# Binder design against a gammaproteobacterial protein implicated in DNA repair with RecA and MutS

Target sequence: MLQVRAETLAVHSAVSEACVQEMSSGILALAGADIAIAVSGYAGPEGGEDGTPAGTVWFAWNFRGQTETKRMCFAGDCETVVAKAVRYALAALSEKLAHWQ

Starting binder: QYLFAMVIALRRNPDNDDDLFVFDITMSADGPDEDVARFSRGLRAFARRFRRASTREERREVLREMMRYVIEVARRFASQ

Folding the sequences together gives this model.
């Protein structure tokens, strides 16, 4: 948890479009994979020091270097936010796979 | 204050190379969503099998099963 924050503080917050883009691209290249999903968010009870609200989650879906990103804000306690984010990321993966050649 | 991350990497065509799948999952098995909790437990079970595998071929098979599992769960969540 703290490790992710330390690794990304050089340029952008850990919960940001830039962070999830870099995470997905980096993992895709490192793993030699075709598809990567990266998710980073504030589960709460507090959000980011920059005023980003608790429940804010950034997503990246990377298909062989073509990346889509999304920002969502989920309601609920920490565990609810994590569960909603996981469900959203995977449901979107399934939809994107259906349309990917 | 509570930061979470999930990273999943998948290979769509495994007959060529399937050695490098990386998961970094921070999820609670105790959450209110039973389907997500089951998914978290399933991934942890695969991680245990991967650690106990003694050969490269056994590790590859665990990763293939894990990939199929992730895709199955993704389809189920999309249908809900």

All structures here are computed, and every verdict on binding comes from a prediction of the interface, not from a measurement.

## The first strand and the helices

The first mutant gives the binder aspartate in place of Met6, tyrosine in place of Leu10, leucine in place of Val36 and asparagine in place of Phe77. It scores far below the starting design, which remains the template. No reliable complex is predicted. Met6 lay against the target's Val39 and Val86, a greasy site that probably suits a carboxylate poorly.

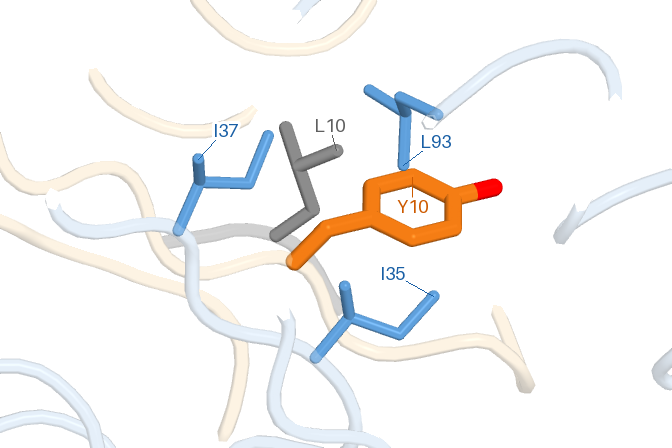
Tyrosine in place of Leu10 near the target's Ile35, Ile37 and Leu93, with the old side chain gray, the new one orange and target residues blue. These views use one predicted model apiece and draw its polar contacts as dashes; the text goes by what most predictions agree on, which may be fewer bonds.

With valine in place of Arg11, glutamate in place of Val36 and valine in place of Phe39, the binder ranks lower. The model cannot place it with confidence. Arg11 hydrogen-bonded to the target backbone at Ala31 and Gly32, which valine's side chain cannot do, while both helix residues covered the target's Val86.

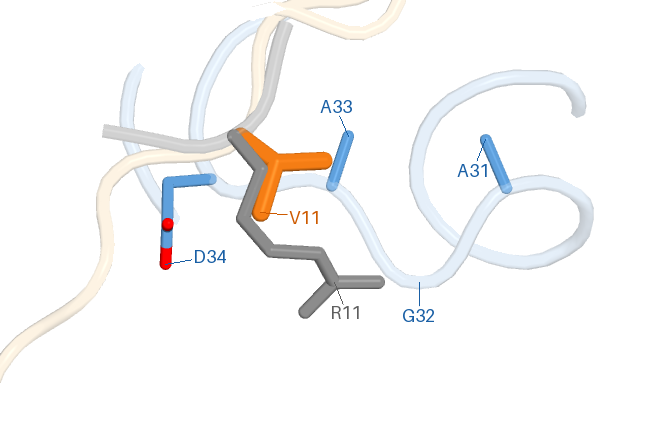
Valine in place of Arg11, beside target residues Ala31 to Asp34.

Phenylalanine in place of Leu3, methionine in place of Ile8, histidine in place of Pro32 and asparagine in place of Asp35 come out behind in the prediction. Met8 reaches the target's Leu90, but the binder shifts, and its residues 33 and 35 lose their salt bridges to the target's Arg87. The shift cannot be traced to one edit.

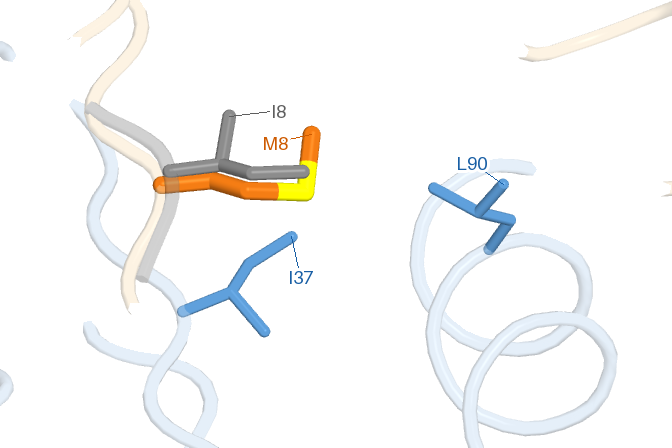
Methionine in place of Ile8, with the target's Ile37 and Leu90.

A mutant with lysine in place of Phe4, phenylalanine in place of Arg11, arginine in place of Asn13 and serine in place of Asp33 is far less likely to bind, by the model. Its position is uncertain. Phe4 filled a pocket lined by the target's Ala43, Val57, Val82 and Ala85, where burying a charge is probably costly.

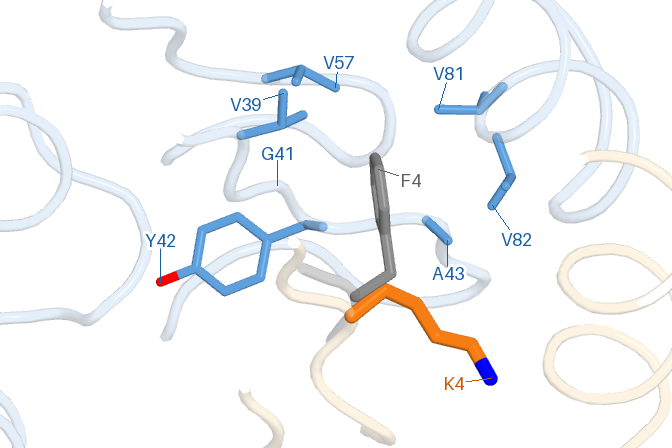
Lysine in place of Phe4, among the target's Tyr42, Ala43, Val57 and Val82.

Valine in place of Leu3, tyrosine in place of Leu10 and histidine in place of Phe77 rank far lower, again without a trustworthy complex. Leu10 pairs with the target backbone at Asp34 and Ile35, and tyrosine may be too bulky there. However, both Tyr10 mutants also replace Phe77, which lay against the target's Arg87, Leu90 and Ala91.

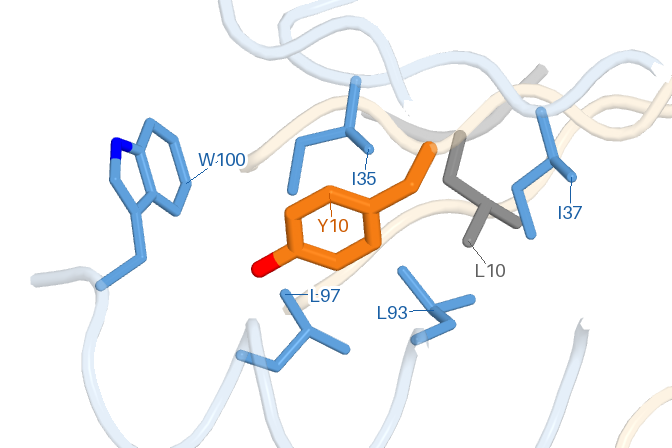
Tyrosine in place of Leu10, near the target's Ile35, Leu93 and Trp100.

The next mutant has leucine in place of Met6, leucine in place of Val36 and glutamate in place of Ile71. It comes out far ahead in the prediction and becomes the template. Leu6 keeps methionine's contacts, but the binder resettles. Leu36 now meets the target's Glu79 and Val82, and Glu71, at a position formerly without a stable contact, takes over salt bridging to the target's Arg87 from Asp33 and Asp35. The binder's Leu10 and Leu20 also reach the target's Leu93 and Leu97. The new charge pair and added nonpolar contact plausibly explain the gain, though no edit is isolated.

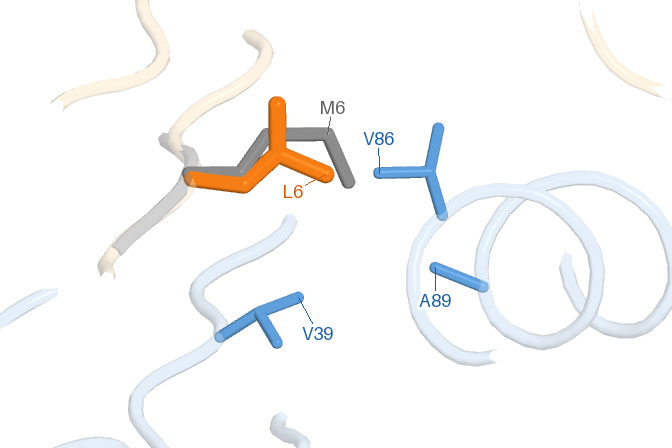
Leucine in place of Met6, with the target's Val39, Val86 and Ala89.

## The amino terminus and nearby strand

Serine in place of Gln1, glutamate in place of Val7, lysine in place of Arg11 and leucine in place of Met27 score above the template, and all are carried forward. Ser1 hydrogen-bonds with the target's Glu46, possibly securing the strand's end. Glu7 touches the target's Met23 as well as Ile27. Lys11 gives up a hydrogen bond to the target's Gly32, and Leu27 still meets the target's Val82.

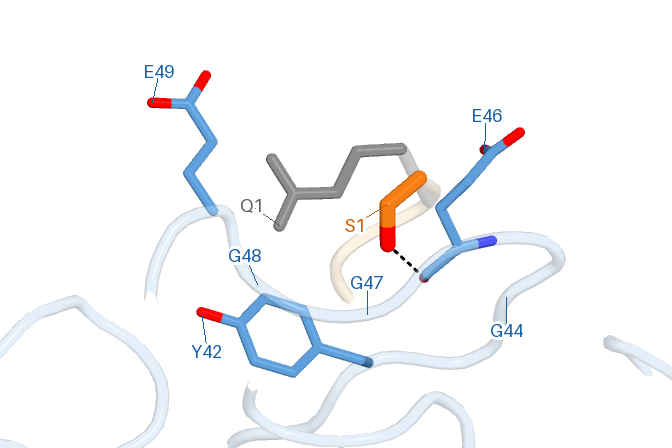
Serine in place of Gln1, beside the target's Tyr42, Glu46 and Gly47.

The binder ranks lower with arginine in place of Ser1, tyrosine in place of Ala9, arginine in place of Leu36 and histidine in place of Phe77. Arg1 and Tyr9 both touch more of the target, but Arg36 only grazes the target's Glu79 and Val82, and His77 loses the target's Ala83. Looser contact from the helices may outweigh the additions.

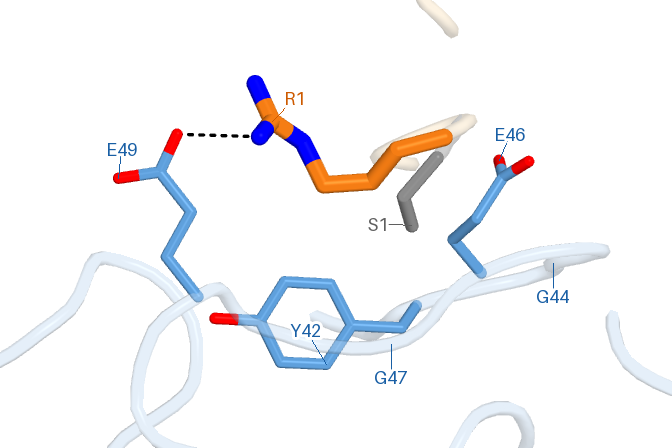
Arginine in place of Ser1, near the target's Tyr42, Glu46 and Glu49.

## The strand pairing and the target's helix

Glutamate in place of Leu6, isoleucine in place of Leu20 and leucine in place of Phe39 leave the binder far behind in the prediction. Glu6 keeps the backbone pairing but sets a charge against the target's Val39 and Val86, probably at a cost in lost hydration. Ile20 also loses the target's Ile35, and Leu39 the target's Val86.

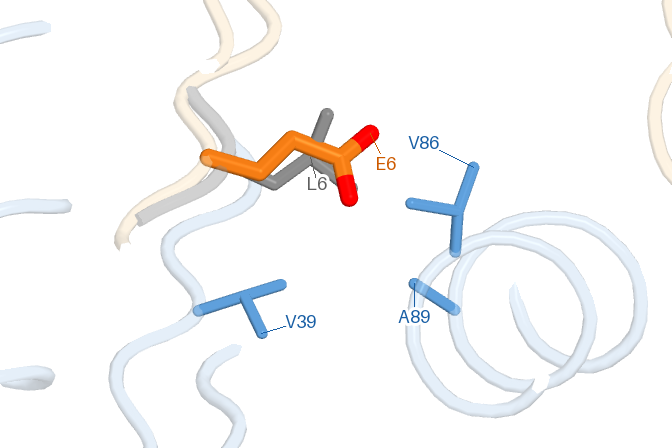
Glutamate in place of Leu6, facing the target's Val39, Val86 and Ala89.

Glutamate in place of Tyr2, methionine in place of Leu20, aspartate in place of Glu71 and tyrosine in place of Val73 score below the template. Asp71 preserves the salt bridge, and Tyr73 reaches the target's Glu79. Yet Glu2 loses the target's Cys78, and Met20 leaves the target's Ile35 and Leu97, so reduced nonpolar contact is a plausible cause.

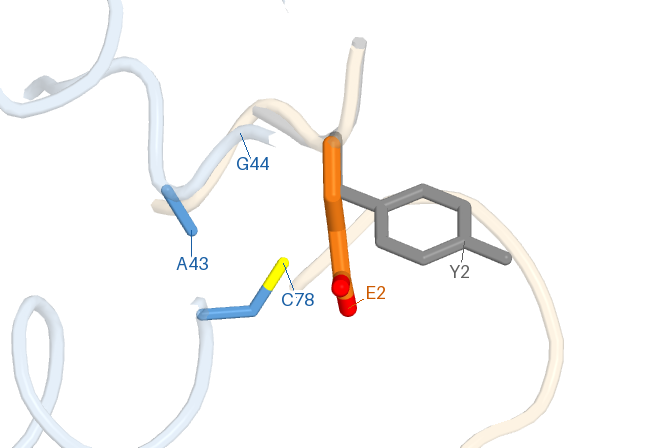
Glutamate in place of Tyr2, with the target's Ala43, Gly44 and Cys78.

By the model, binding is far less likely with histidine in place of Phe4, glutamate in place of Leu6, asparagine in place of Asp33 and glutamine in place of Ala74. The binder moves, residues 4 and 6 disengage, and its Tyr2 no longer pairs with the target's Ala43 and Gly44. Asn33 replaces a repulsion from the target's Glu79 with a hydrogen bond, apparently too little to offset a more polar strand.

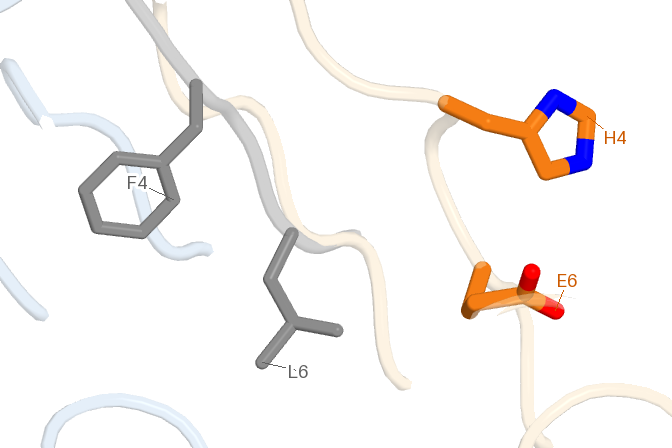
Histidine in place of Phe4 and glutamate in place of Leu6, with the old binder laid onto the new pose and no target residue close enough to draw.

A mutant carrying aspartate in place of Glu7, aspartate in place of Leu10 and methionine in place of Leu27 ranks far lower. Asp10 keeps its backbone bonds but loses the target's Leu93 and brings a charge against the target's Ile35, making it the likeliest cause. Asp7 loses the target's Met23, while Met27 keeps leucine's contact.

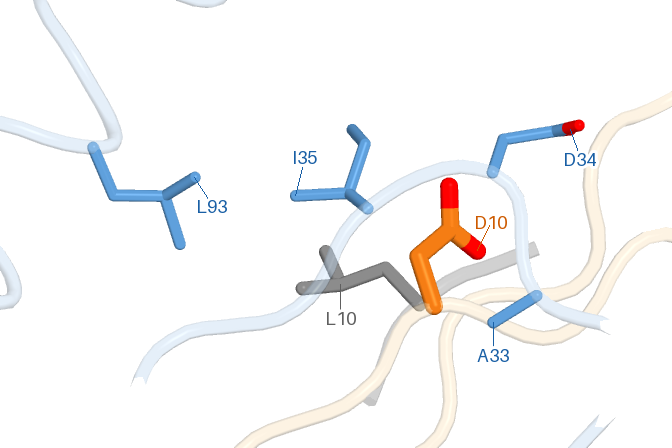
Aspartate in place of Leu10, beside the target's Asp34, Ile35 and Leu93.

Isoleucine in place of Leu6, glycine in place of Leu27 and leucine in place of Phe77 fall far behind in the prediction. On the target, Ile6 loses Val86, Gly27 loses Val82, and Leu77 loses Thr80 and Ala83. The binder's Glu71 salt bridge also breaks. Glycine may additionally destabilize the binder's second strand.

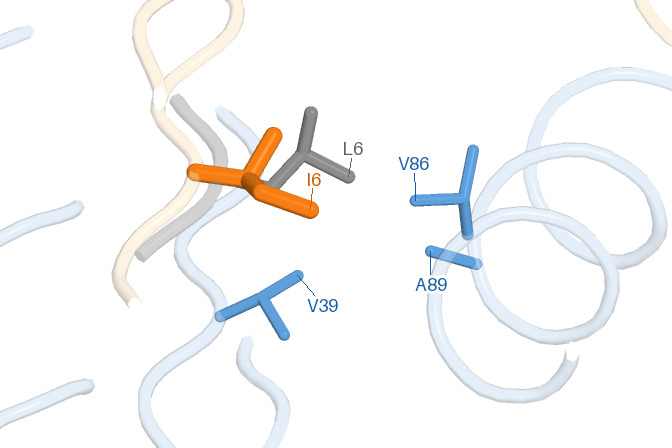
Isoleucine in place of Leu6, with the target's Val39, Val86 and Ala89.

With tryptophan in place of Leu6, isoleucine in place of Ala9, tyrosine in place of Val73 and histidine in place of Phe77, the binder scores far below the template. Trp6 extends to the target's Ala89 and Leu90, while the binder's Phe39 and His77 lack their contact with the target's Ala83. Crowding is possible, but the contacts do not explain so large a drop.

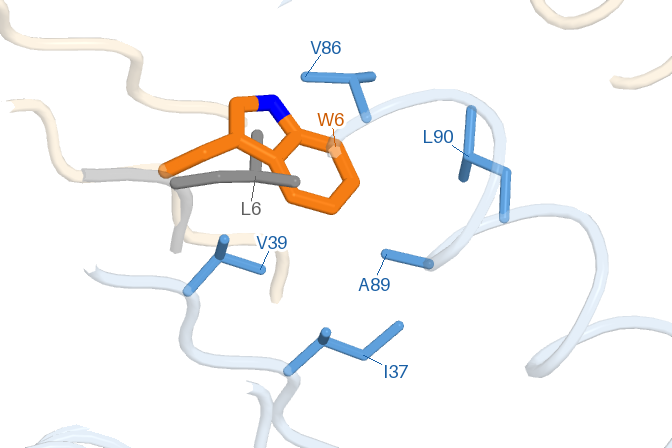
Tryptophan in place of Leu6, among the target's Val39, Val86, Ala89 and Leu90.

## The strand's outer face and far end

Alanine in place of Leu6, glutamine in place of Glu7, glutamine in place of Arg12 and phenylalanine in place of Met67 rank about level with the template, which is kept. Ala6 loses the target's Val86 and Gln7 the target's Met23, so neither contact seems essential. There may be compensation: Gln12 hydrogen-bonds to the target's Arg64, where arginine met a like charge, and Phe67 reaches the target's Ser94.

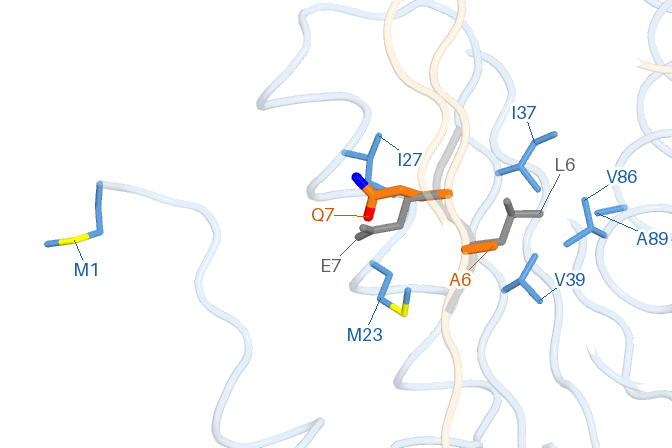
Alanine in place of Leu6 and glutamine in place of Glu7, near the target's Met23, Ile27, Val39 and Val86.

The prediction hardly changes with glycine in place of Ser1, arginine in place of Ala5, serine in place of Glu7 and arginine in place of Lys11, and the template stands. Gly1 bonds to the target backbone at Gly47 instead of Glu46, and Arg5 touches the target's Met23 as Ser7 leaves it. Residue 11 remains peripheral. These positions appear fairly tolerant.

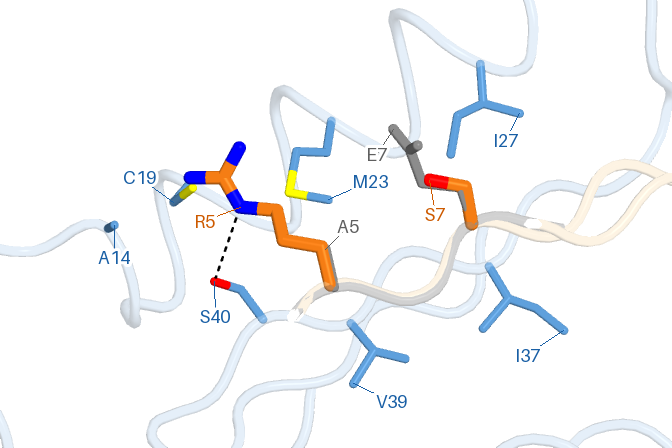
Serine in place of Glu7 and arginine in place of Ala5, with the target's Met23, Ile27 and Ser40.

Leucine in place of Glu7, tryptophan in place of Arg12 and proline in place of Phe39 score far below the template. No dependable complex emerges. Phe39 covered the target's Ala83 and Val86, and proline probably disrupts the binder's first helix, though bulky Trp12 could also disturb the backbone bond to the target's Asp34.

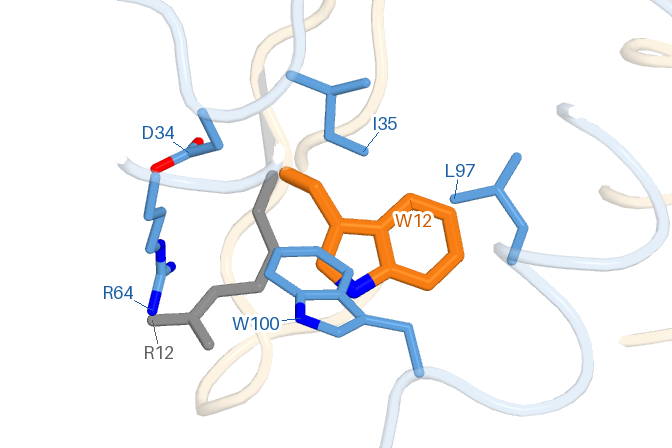
Tryptophan in place of Arg12, near the target's Asp34, Arg64 and Trp100.

## The whole interface

The best design carries Ser1, Leu6, Glu7, Lys11, Leu27, Leu36 and Glu71. It ranks far above the start, with a confidently predicted interface.

Final binder: SYLFALEIALKRNPDNDDDLFVFDITLSADGPDEDLARFSRGLRAFARRFRRASTREERREVLREMMRYVEEVARRFASQ

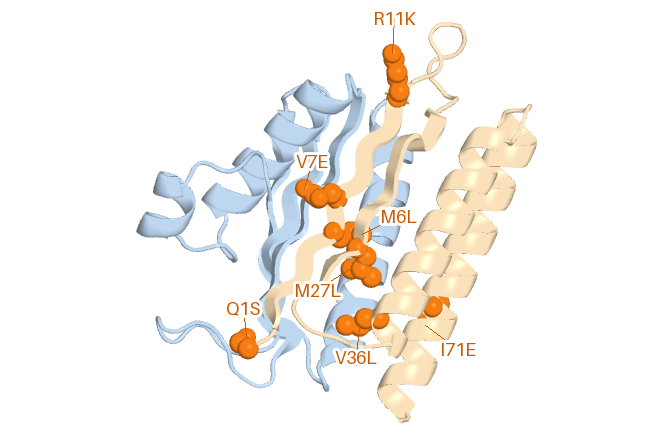
The final complex, with the target pale blue, the binder pale orange and side chains that differ from the start as orange spheres.

The predictions favor a binder strand paired along the target from Asp34 to Gly44, with aromatic Tyr2 and Phe4 and aliphatic Leu6, Ile8 and Leu10. Binder position 6 also accepts methionine or, alongside other edits, alanine. Around that strand, they favor the binder's Leu20 against the target's Ile35 and Leu97, and the binder's Leu27, Leu36, Phe39 and Phe77 over the target's helix from Glu79 to Val86. An acidic residue at binder position 71 suits the target's Arg87, while positions 1, 5, 7 and 11 allow more variety.

Because edits always come in groups, the warnings are inferences. The predictions disfavor charge at binder positions 4, 6, 10 and 36, isoleucine or tryptophan at 6, tyrosine at 10, glycine at 27, proline at 39 and every replacement tried for Phe77.